# Designing a minibinder against a DUF3243 protein

The target is a DUF3243 domain-containing protein from Bacillota.

Target sequence: MLQFGQITTQIANWDNWKKFLGQAVEYANELGVPKERISALAQQAGDILASSVPTANPEQQTLKELWQVANEQEKQTLATLMTKLVSGR

Starting binder sequence: SNAEFIKKLKEQGYSVEAIRVIAVIEIYALAEKLAEGDEEALEEIEEIVEEVKEEFPDEPEAGEKLLKFVRKLQ

A model of the two together, with the target as the first chain:
């Protein structure tokens, strides 16, 4: 049975995953979140994603596994890199 | 349910901002399902917005900003 009450995003491939994360960064920008705080928000979101969201592609699974062994500083670095990746022009 | 998921995250101490980020990700995925004809996706989007409003009553902008973002998906 699918856990429909968690996050229902079945992100089928890495490109869609990046697109959805990029929209979340744009949402934070529209709320006026300073760029310095976006990485901290991404880290909290990453904790939620790693603990509560099934992975749908091998890239997300790899990121989750890195996240699960990372300390807080390493998570912040991963979140910063992901934010840059999905926010780049 | 999405309502139970948001309540669980609040109980775990996640910030309202982080919970809204997760909601936006899910809403985008649901919006794609709705565009593909999955009409249940609309009900799920509405439930997410309502639960954010219910769980953060001292921040009335929480649900309104999320709803504004959902309107842009149209």
């Amino acid at each position: 049975m699918l856990q429909f009450g968690q996050i229902t995003t079945q992100i089928a491939n890495w490109d869609n995953w990046k697109k959805f994360l990029g929209q979340a960064v744009e949402y934070a920008n529209e709320l006026g979140v300073p760029k310095e705080r976006i990485s901290a928000l991404a880290q909290q979101a990453g904790d939620i994603l790693a603990s509560s969201v099934p992975t749908a592609n091998p890239e997300q699974q790899t990121l989750k596994e890195l996240w699960q062994v990372a300390n807080e500083q390493e998570k912040q670095t991963l979140a910063t890199l992901m934010t840059k990746l999905v926010s780049g022009r | 349910s999405n309502a139970e998921f948001i309540k669980k995250l609040k109980e775990q101490g996640y910030s309202v901002e982080a919970i809204r980020v997760i909601a936006v990700i899910e809403i985008y995925a649901l919006a794609e399902k709705l565009a593909e004809g999955d009409e249940e996706a609309l009900e799920e989007i509405e439930e997410i917005v309502e639960e954010v409003k219910e769980e953060f009553p001292d921040e009335p902008e929480a649900g309104e900003k999320l709803l504004k973002f959902v309107r842009k998906l149209q």

All structures and outcomes here are computational predictions, assessed at the binding interface rather than measured.

## Trial 1

What does I25V + Y28H, in the binder's second helix, do to the starting design?

Result: It is predicted to bind worse, so neither mutation is kept. Binder Ile25 originally rests against target Phe20, Leu21 and Ala24, and binder Tyr28 against target Phe20 and Gln23. The smaller replacements may cover this mostly hydrophobic patch less well, but the variant cannot be reliably placed on the target.

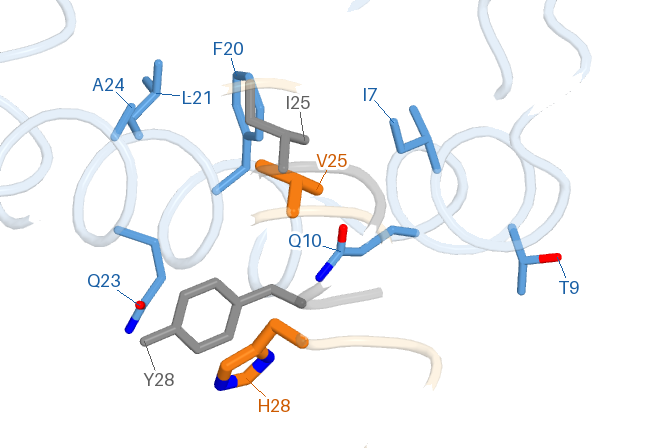
I25V + Y28H near target Phe20, Leu21, Gln23 and Ala24, with old side chains gray, new ones orange and target residues blue. Throughout, dashed lines are the polar contacts of just the one model drawn; the text counts only contacts that most of the models share.

## Trial 2

How does Y14L + I25V, which adds a loop mutation to the same valine, compare with the start?

Result: Predicted binding is far worse, and the pair is dropped. Binder Tyr14, in the loop before helix 2, lies against target Asp47 and Ile48. Leucine lacks its reach and flat ring, which may compound the trimming of Ile25, although the new contacts are uncertain.

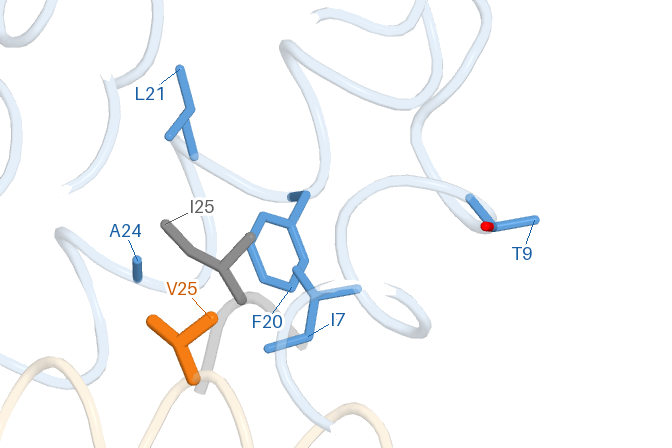
I25V beside target Phe20, Leu21 and Ala24.

## Trial 3

What follows from F5Y + A18W + K33N, spanning helices 1 and 2?

Result: This variant is predicted to bind far worse and is discarded. At the start, binder Phe5 touches target Gly5 and Ser52, binder Ala18 sits against target Gln44, and binder Lys33 has no consistent partner. Tryptophan may be too large for alanine's place, but no dependable model of the complex emerges to confirm this.

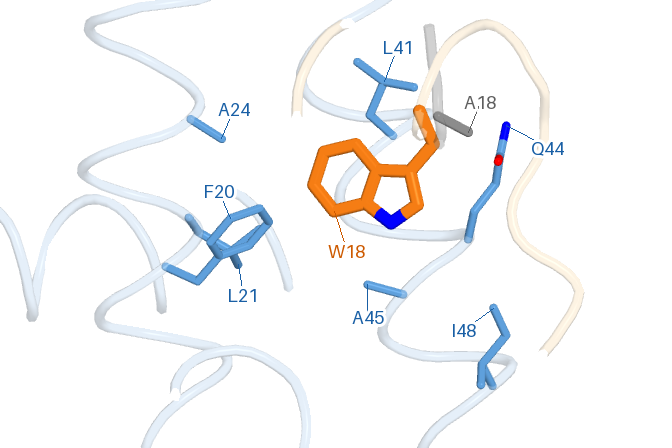
A18W among target Leu41, Gln44, Ala45 and Ile48.

## Trial 4

How does the design respond to S15E + R20M + K33Y, in the loop and helix 2?

Result: It is predicted to bind about as well as before, so the start remains the best design so far. Binder Glu15 keeps serine's hydrogen bonds to target Gln44 and adds a salt bridge to target Arg37. Binder Met20 retains arginine's contact with target Tyr27 but loses target Leu31, while binder Tyr33 reaches target Gln10. The gains and losses may cancel, or each may matter little.

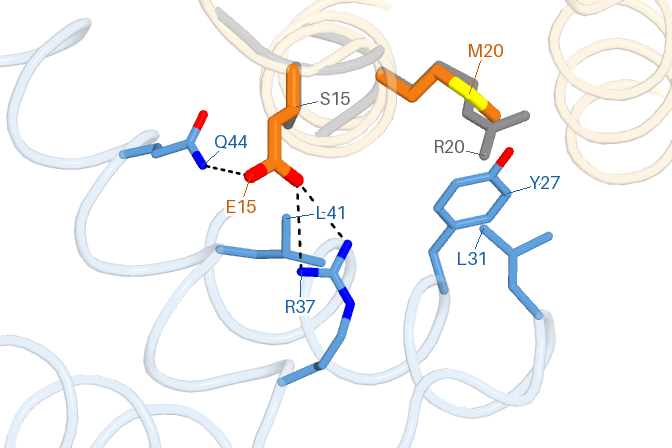
S15E + R20M with target Tyr27, Leu31, Arg37 and Gln44.

## Trial 5

What is the effect of Y14K + A18H + V24F, also in the loop and helix 2?

Result: The design is expected to bind far worse, and the start stands. Lysine replaces the ring beside target Ile48, histidine adds bulk by target Gln44, and phenylalanine replaces a compact valine against target Ala24 and Tyr27. Crowding or lost packing could be responsible, but the binder's position is too uncertain to tell.

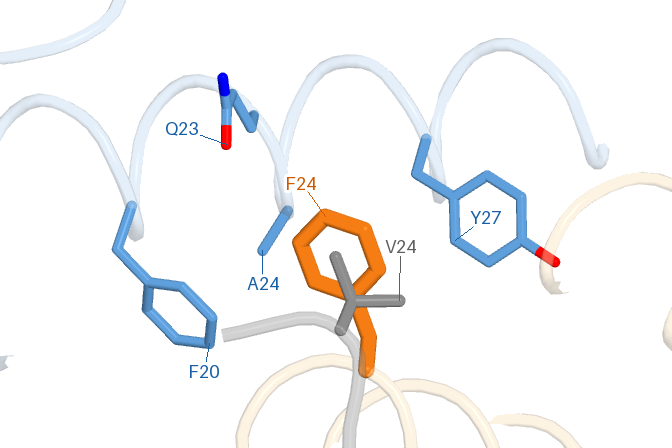
V24F near target Phe20, Gln23, Ala24 and Tyr27.

## Trial 6

What happens when helix 2 carries I25R + L30N?

Result: Binding is predicted to be far worse, so both are set aside. Binder Leu30 has no regular partner at this stage, whereas binder Ile25 faces target Phe20, Leu21 and Ala24. No reliable complex is predicted, though burying arginine's charge among those nonpolar side chains would probably be costly.

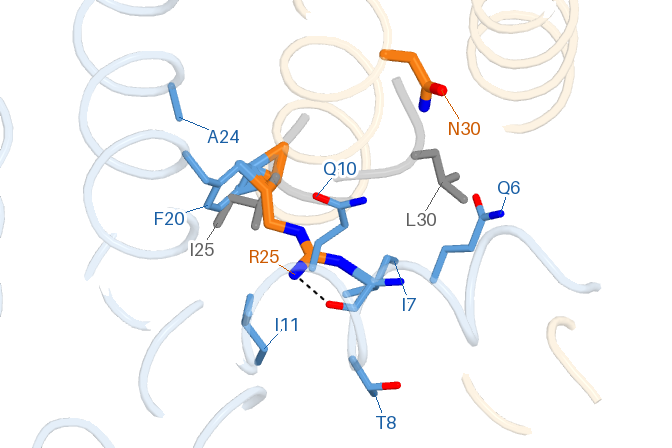
I25R + L30N with target Ile7, Ile11, Phe20 and Ala24.

## Trial 7

How does R20Q + K33E, along the same helix, compare with the start?

Result: It is predicted to bind far better and becomes the best design so far. Binder Arg20 lies against target Tyr27 and Leu31; its replacement, Gln20, keeps the tyrosine contact and adds a hydrogen bond to it. Binder Glu33 meets target Gln10, where lysine had no stable contact.

Elsewhere, binder Tyr14 gains target Gln44, binder Val21 gains target Ala28, and binder Glu17 shifts from target Leu41 to Leu31, which binder Lys65 leaves. Glutamine's amide plausibly suits the tyrosine hydroxyl, and removing two positive charges may also help, but neither mutation can be credited alone.

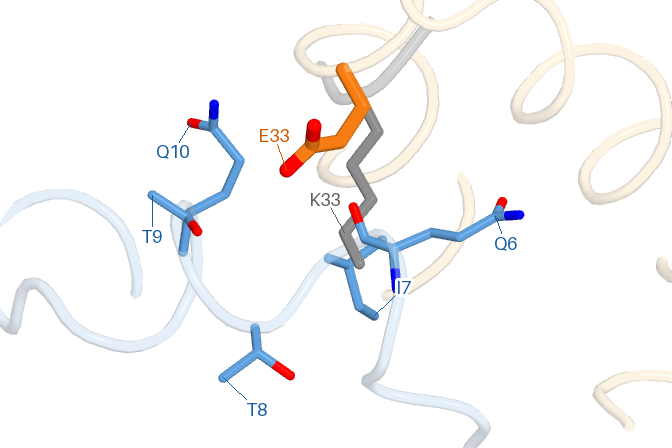
K33E near target Ile7, Thr9 and Gln10.

## Trial 8

With R20Q + K33E carried forward, what does I22V + Y28Q + K72R do in helices 2 and 4?

Result: The design is predicted to bind better, and all three are kept. Like isoleucine, binder Val22 contacts target Ile48 and Leu49, but it trades target Ala45 for Phe4. Binder Gln28 gives up tyrosine's contact with target Lys19, stays against target Phe20 and Gln23, and hydrogen bonds to the Phe20 backbone. Binder Arg72 preserves the salt bridge to target Glu30.

Binder Ile25 also gains target Leu49, while binder Glu33 and Glu36 leave target Gln10. A closer hydrophobic fit and the new hydrogen bond could both contribute.

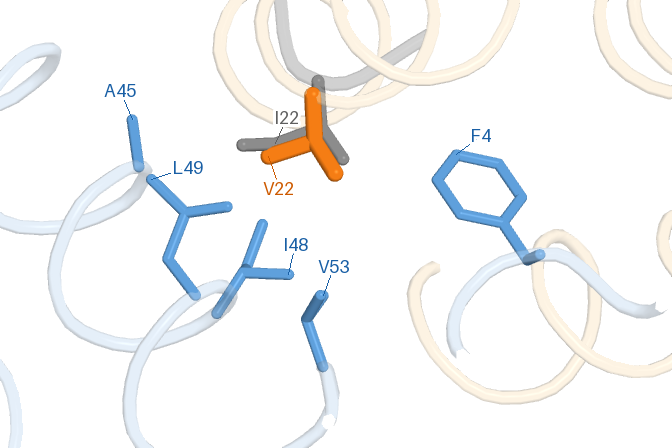
I22V among target Phe4, Ala45, Ile48 and Leu49.

## Trial 9

What does N2W + L30V, in helices 1 and 2, do to the design from trial 8?

Result: Predicted binding is far worse, and the pair is dropped. Binder Trp2 settles against target Phe4, which asparagine only grazes. However, binder Val30 hardly reaches target Ile7, leucine's partner, and binder Ile25 loses target Phe20. An aromatic contact at the edge apparently cannot offset looser packing along helix 2.

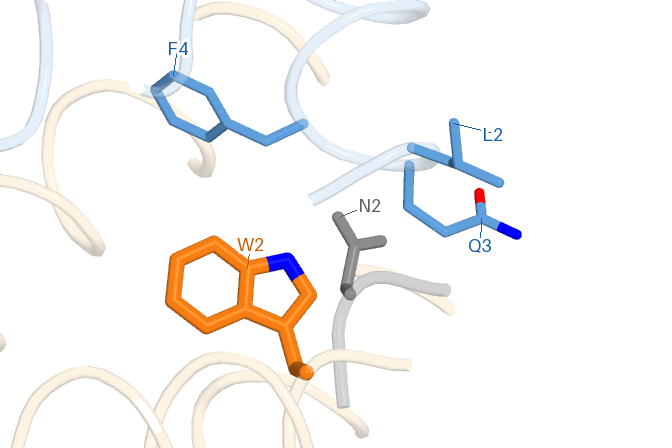
N2W beside target Leu2, Gln3 and Phe4.

## Trial 10

How does the best design so far respond to F5R + E32P + R72T, in helices 1, 2 and 4?

Result: It is expected to bind far worse, so none is kept. Binder Arg5 hydrogen bonds to target Ser52 but loses phenylalanine's packing against target Phe4. Binder Pro32 touches only target Gln10, giving up glutamate's hydrogen bond to target Asn16, salt bridge to target Lys19 and contact with target Phe20. Binder Thr72 loses the bridge to target Glu30. The missing charge pairs probably matter, and proline may also distort its helix.

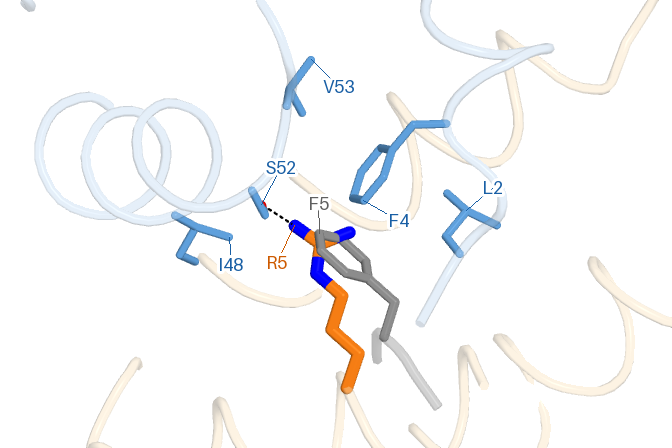
F5R near target Phe4, Ile48 and Ser52.

## Trial 11

What comes of A23W + I25M, in the middle of helix 2?

Result: This variant is predicted to bind far worse and is discarded. Binder Trp23 makes fuller contact with target Phe4 than alanine does. Binder Met25 keeps target Phe20, Leu21 and Leu49 while exchanging target Ala24 for Trp17, and binder Lys65 leaves target Tyr27. These contacts do not explain so large a drop; tryptophan's bulk and methionine's flexibility are possible costs.

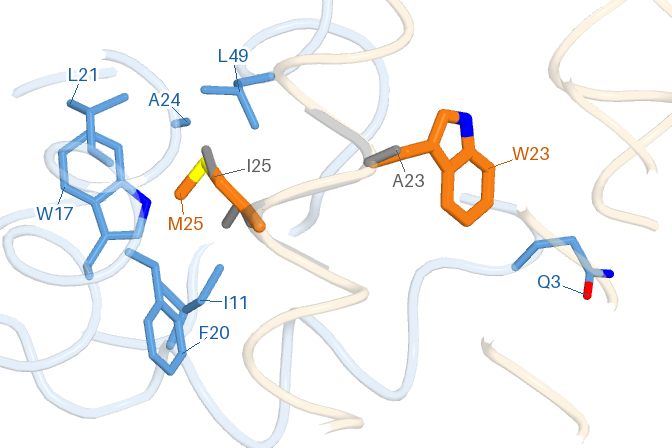
A23W + I25M with target Trp17, Phe20, Leu21 and Leu49.

## Trial 12

What is the effect of I19A + V22W + K65V, in helices 2 and 4?

Result: Binding is modelled as far worse, and the trial 8 design stands. Beforehand, binder Ile19 only brushes target Ile48, binder Lys65 rests on target Tyr27, and binder Val22 nestles among target Phe4, Ile48 and Leu49. Tryptophan may overfill a site that accepts valine or isoleucine, though no trustworthy arrangement of the two chains is found.

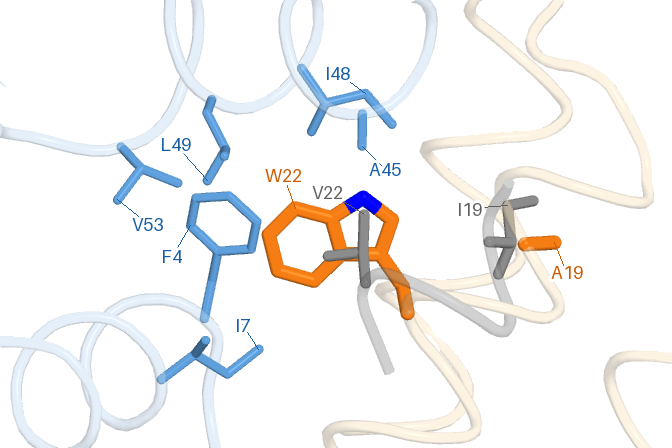
I19A + V22W near target Phe4, Ile48 and Leu49.

## Trial 13

How does N2L + F5L + V24M, in helices 1 and 2, fare?

Result: It is predicted to bind far worse and is set aside. Both new leucines touch target Phe4, but binder position 5 trades target Ser52 for target Leu2. Binder Met24 keeps target Tyr27 and loses valine's contact with target Ala24. Binder Gln20 also stops packing against target Tyr27, and binder Glu17 loses its salt bridge to target Arg37, suggesting that helix 2 sits less well.

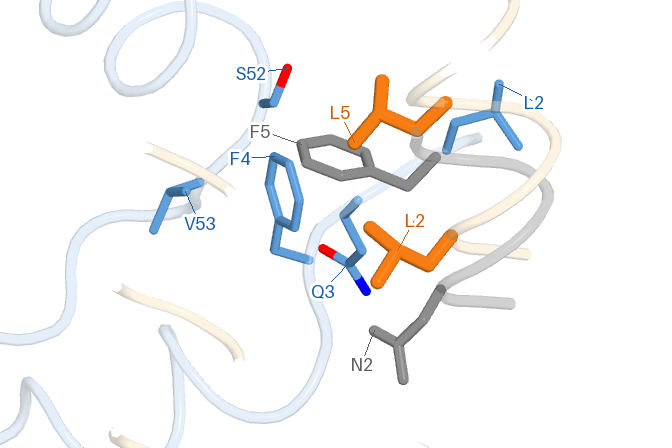
N2L + F5L with target Leu2, Phe4 and Ser52.

## Trial 14

What happens with Q28K + E33K, which puts two lysines on helix 2?

Result: The design is expected to bind far worse, so neither is kept. Binder Lys28 still lies against target Phe20 and Gln23 but lacks glutamine's backbone hydrogen bond. Binder Glu33 by now contacts target Ile11, whereas lysine there merely skims target Gln10. Beyond these losses, added positive charge may be unfavorable in the region of target Lys19.

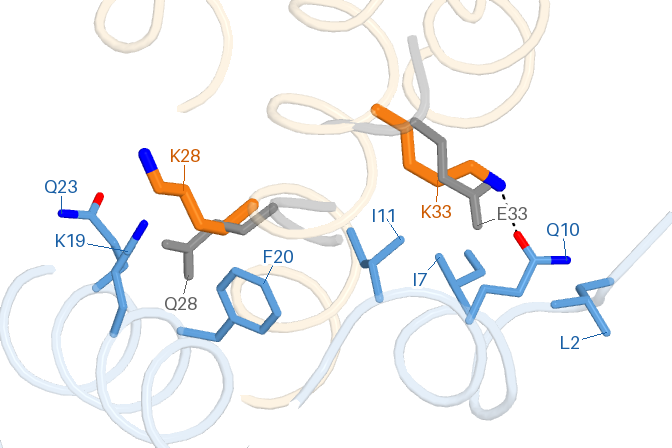
Q28K + E33K near target Gln10, Ile11, Lys19, Phe20 and Gln23.

## Trial 15

What follows from V21A + E44N + R72A, in helices 2, 3 and 4?

Result: Predicted binding is far worse, and all three are dropped. Binder Val21 lightly touches target Ala24, Ala28, Leu41 and Ala45; alanine retains only the first. Binder Asn44 loses glutamate's contact with target Met1, and binder Ala72 cannot form a salt bridge to target Glu30. Binder Val22 and Ile25 also part from target Leu49, so both looser packing and lost charge pairing may contribute.

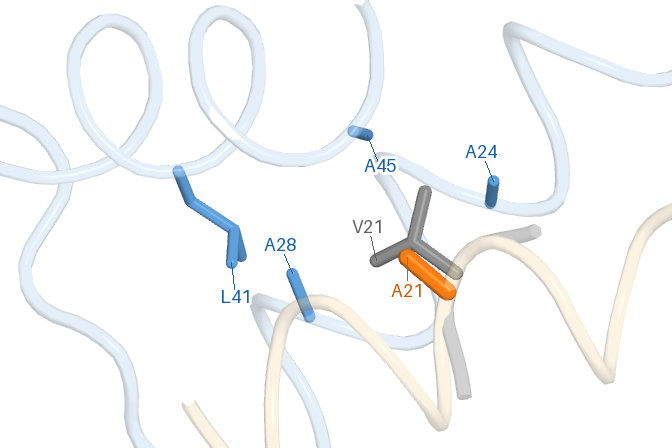
V21A among target Ala24, Ala28, Leu41 and Ala45.

## Trial 16

What does L9H + Y14I do in helix 1 and the following loop?

Result: The variant is predicted to bind far worse and is not kept. Binder His9 still meets target Ile48, but with a more polar side chain than leucine. Binder Ile14 keeps target Gln44 and loses tyrosine's contact with target Ile48. That hydrophobic residue may be less well covered, even though binder Phe5 now reaches it.

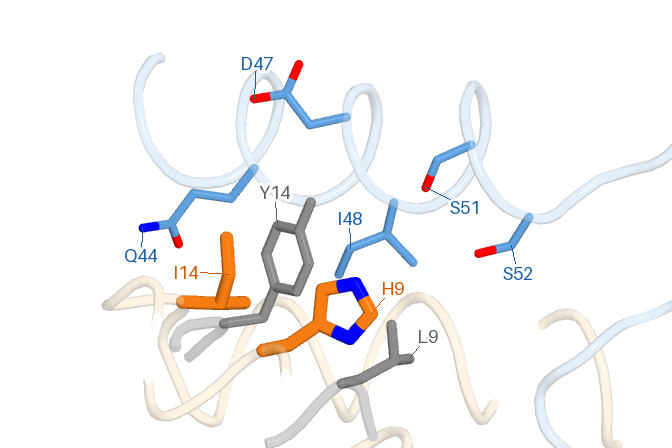
L9H + Y14I beside target Gln44, Asp47 and Ile48.

## What this target wants

The best design overall comes from trial 8. It carries R20Q + I22V + Y28Q + K33E + K72R and is predicted to bind far better than the start, with a confidently modelled interface.

Final binder sequence: SNAEFIKKLKEQGYSVEAIQVVAVIEIQALAEELAEGDEEALEEIEEIVEEVKEEFPDEPEAGEKLLKFVRRLQ

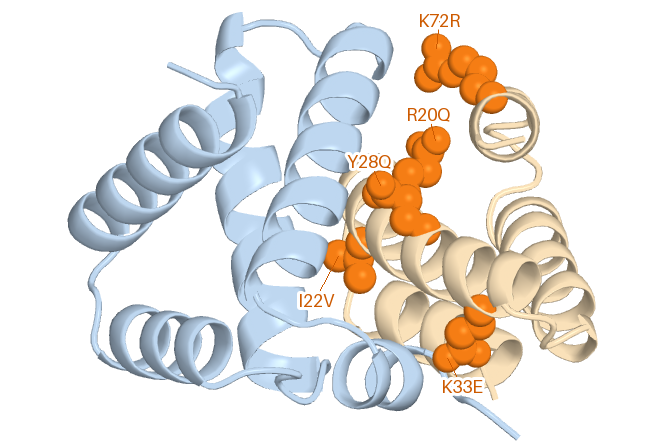
The final complex, with the target pale blue, the binder pale orange and side chains that differ from the start as orange spheres.

Every trial combines mutations, so preferences at single positions are inferences. The predictions favor compact, branched hydrophobic side chains at the center of binder helix 2: Val22 against target Phe4, Ile48 and Leu49, Val24 against target Ala24 and Tyr27, and Ile25 against target Phe20, Leu21, Ala24 and Leu49. Around these, they favor keeping binder Phe5 on target Phe4, binder Leu9 and Tyr14 on target Ile48, and binder Leu30 on target Ile7.

At polar positions, the predictions favor neutral amides at binder 20 and 28, hydrogen bonded to target Tyr27 and the target Phe20 backbone, together with glutamate at binder 33. The favored design also pairs binder Glu17, Glu32 and Arg72 with target Arg37, Lys19 and Glu30, respectively.

They argue against bulky side chains at binder positions 18, 22 and 24, replacing Ile25 or Tyr14, putting proline in helix 2, placing lysines at 28 and 33, and removing the positive charge at 72.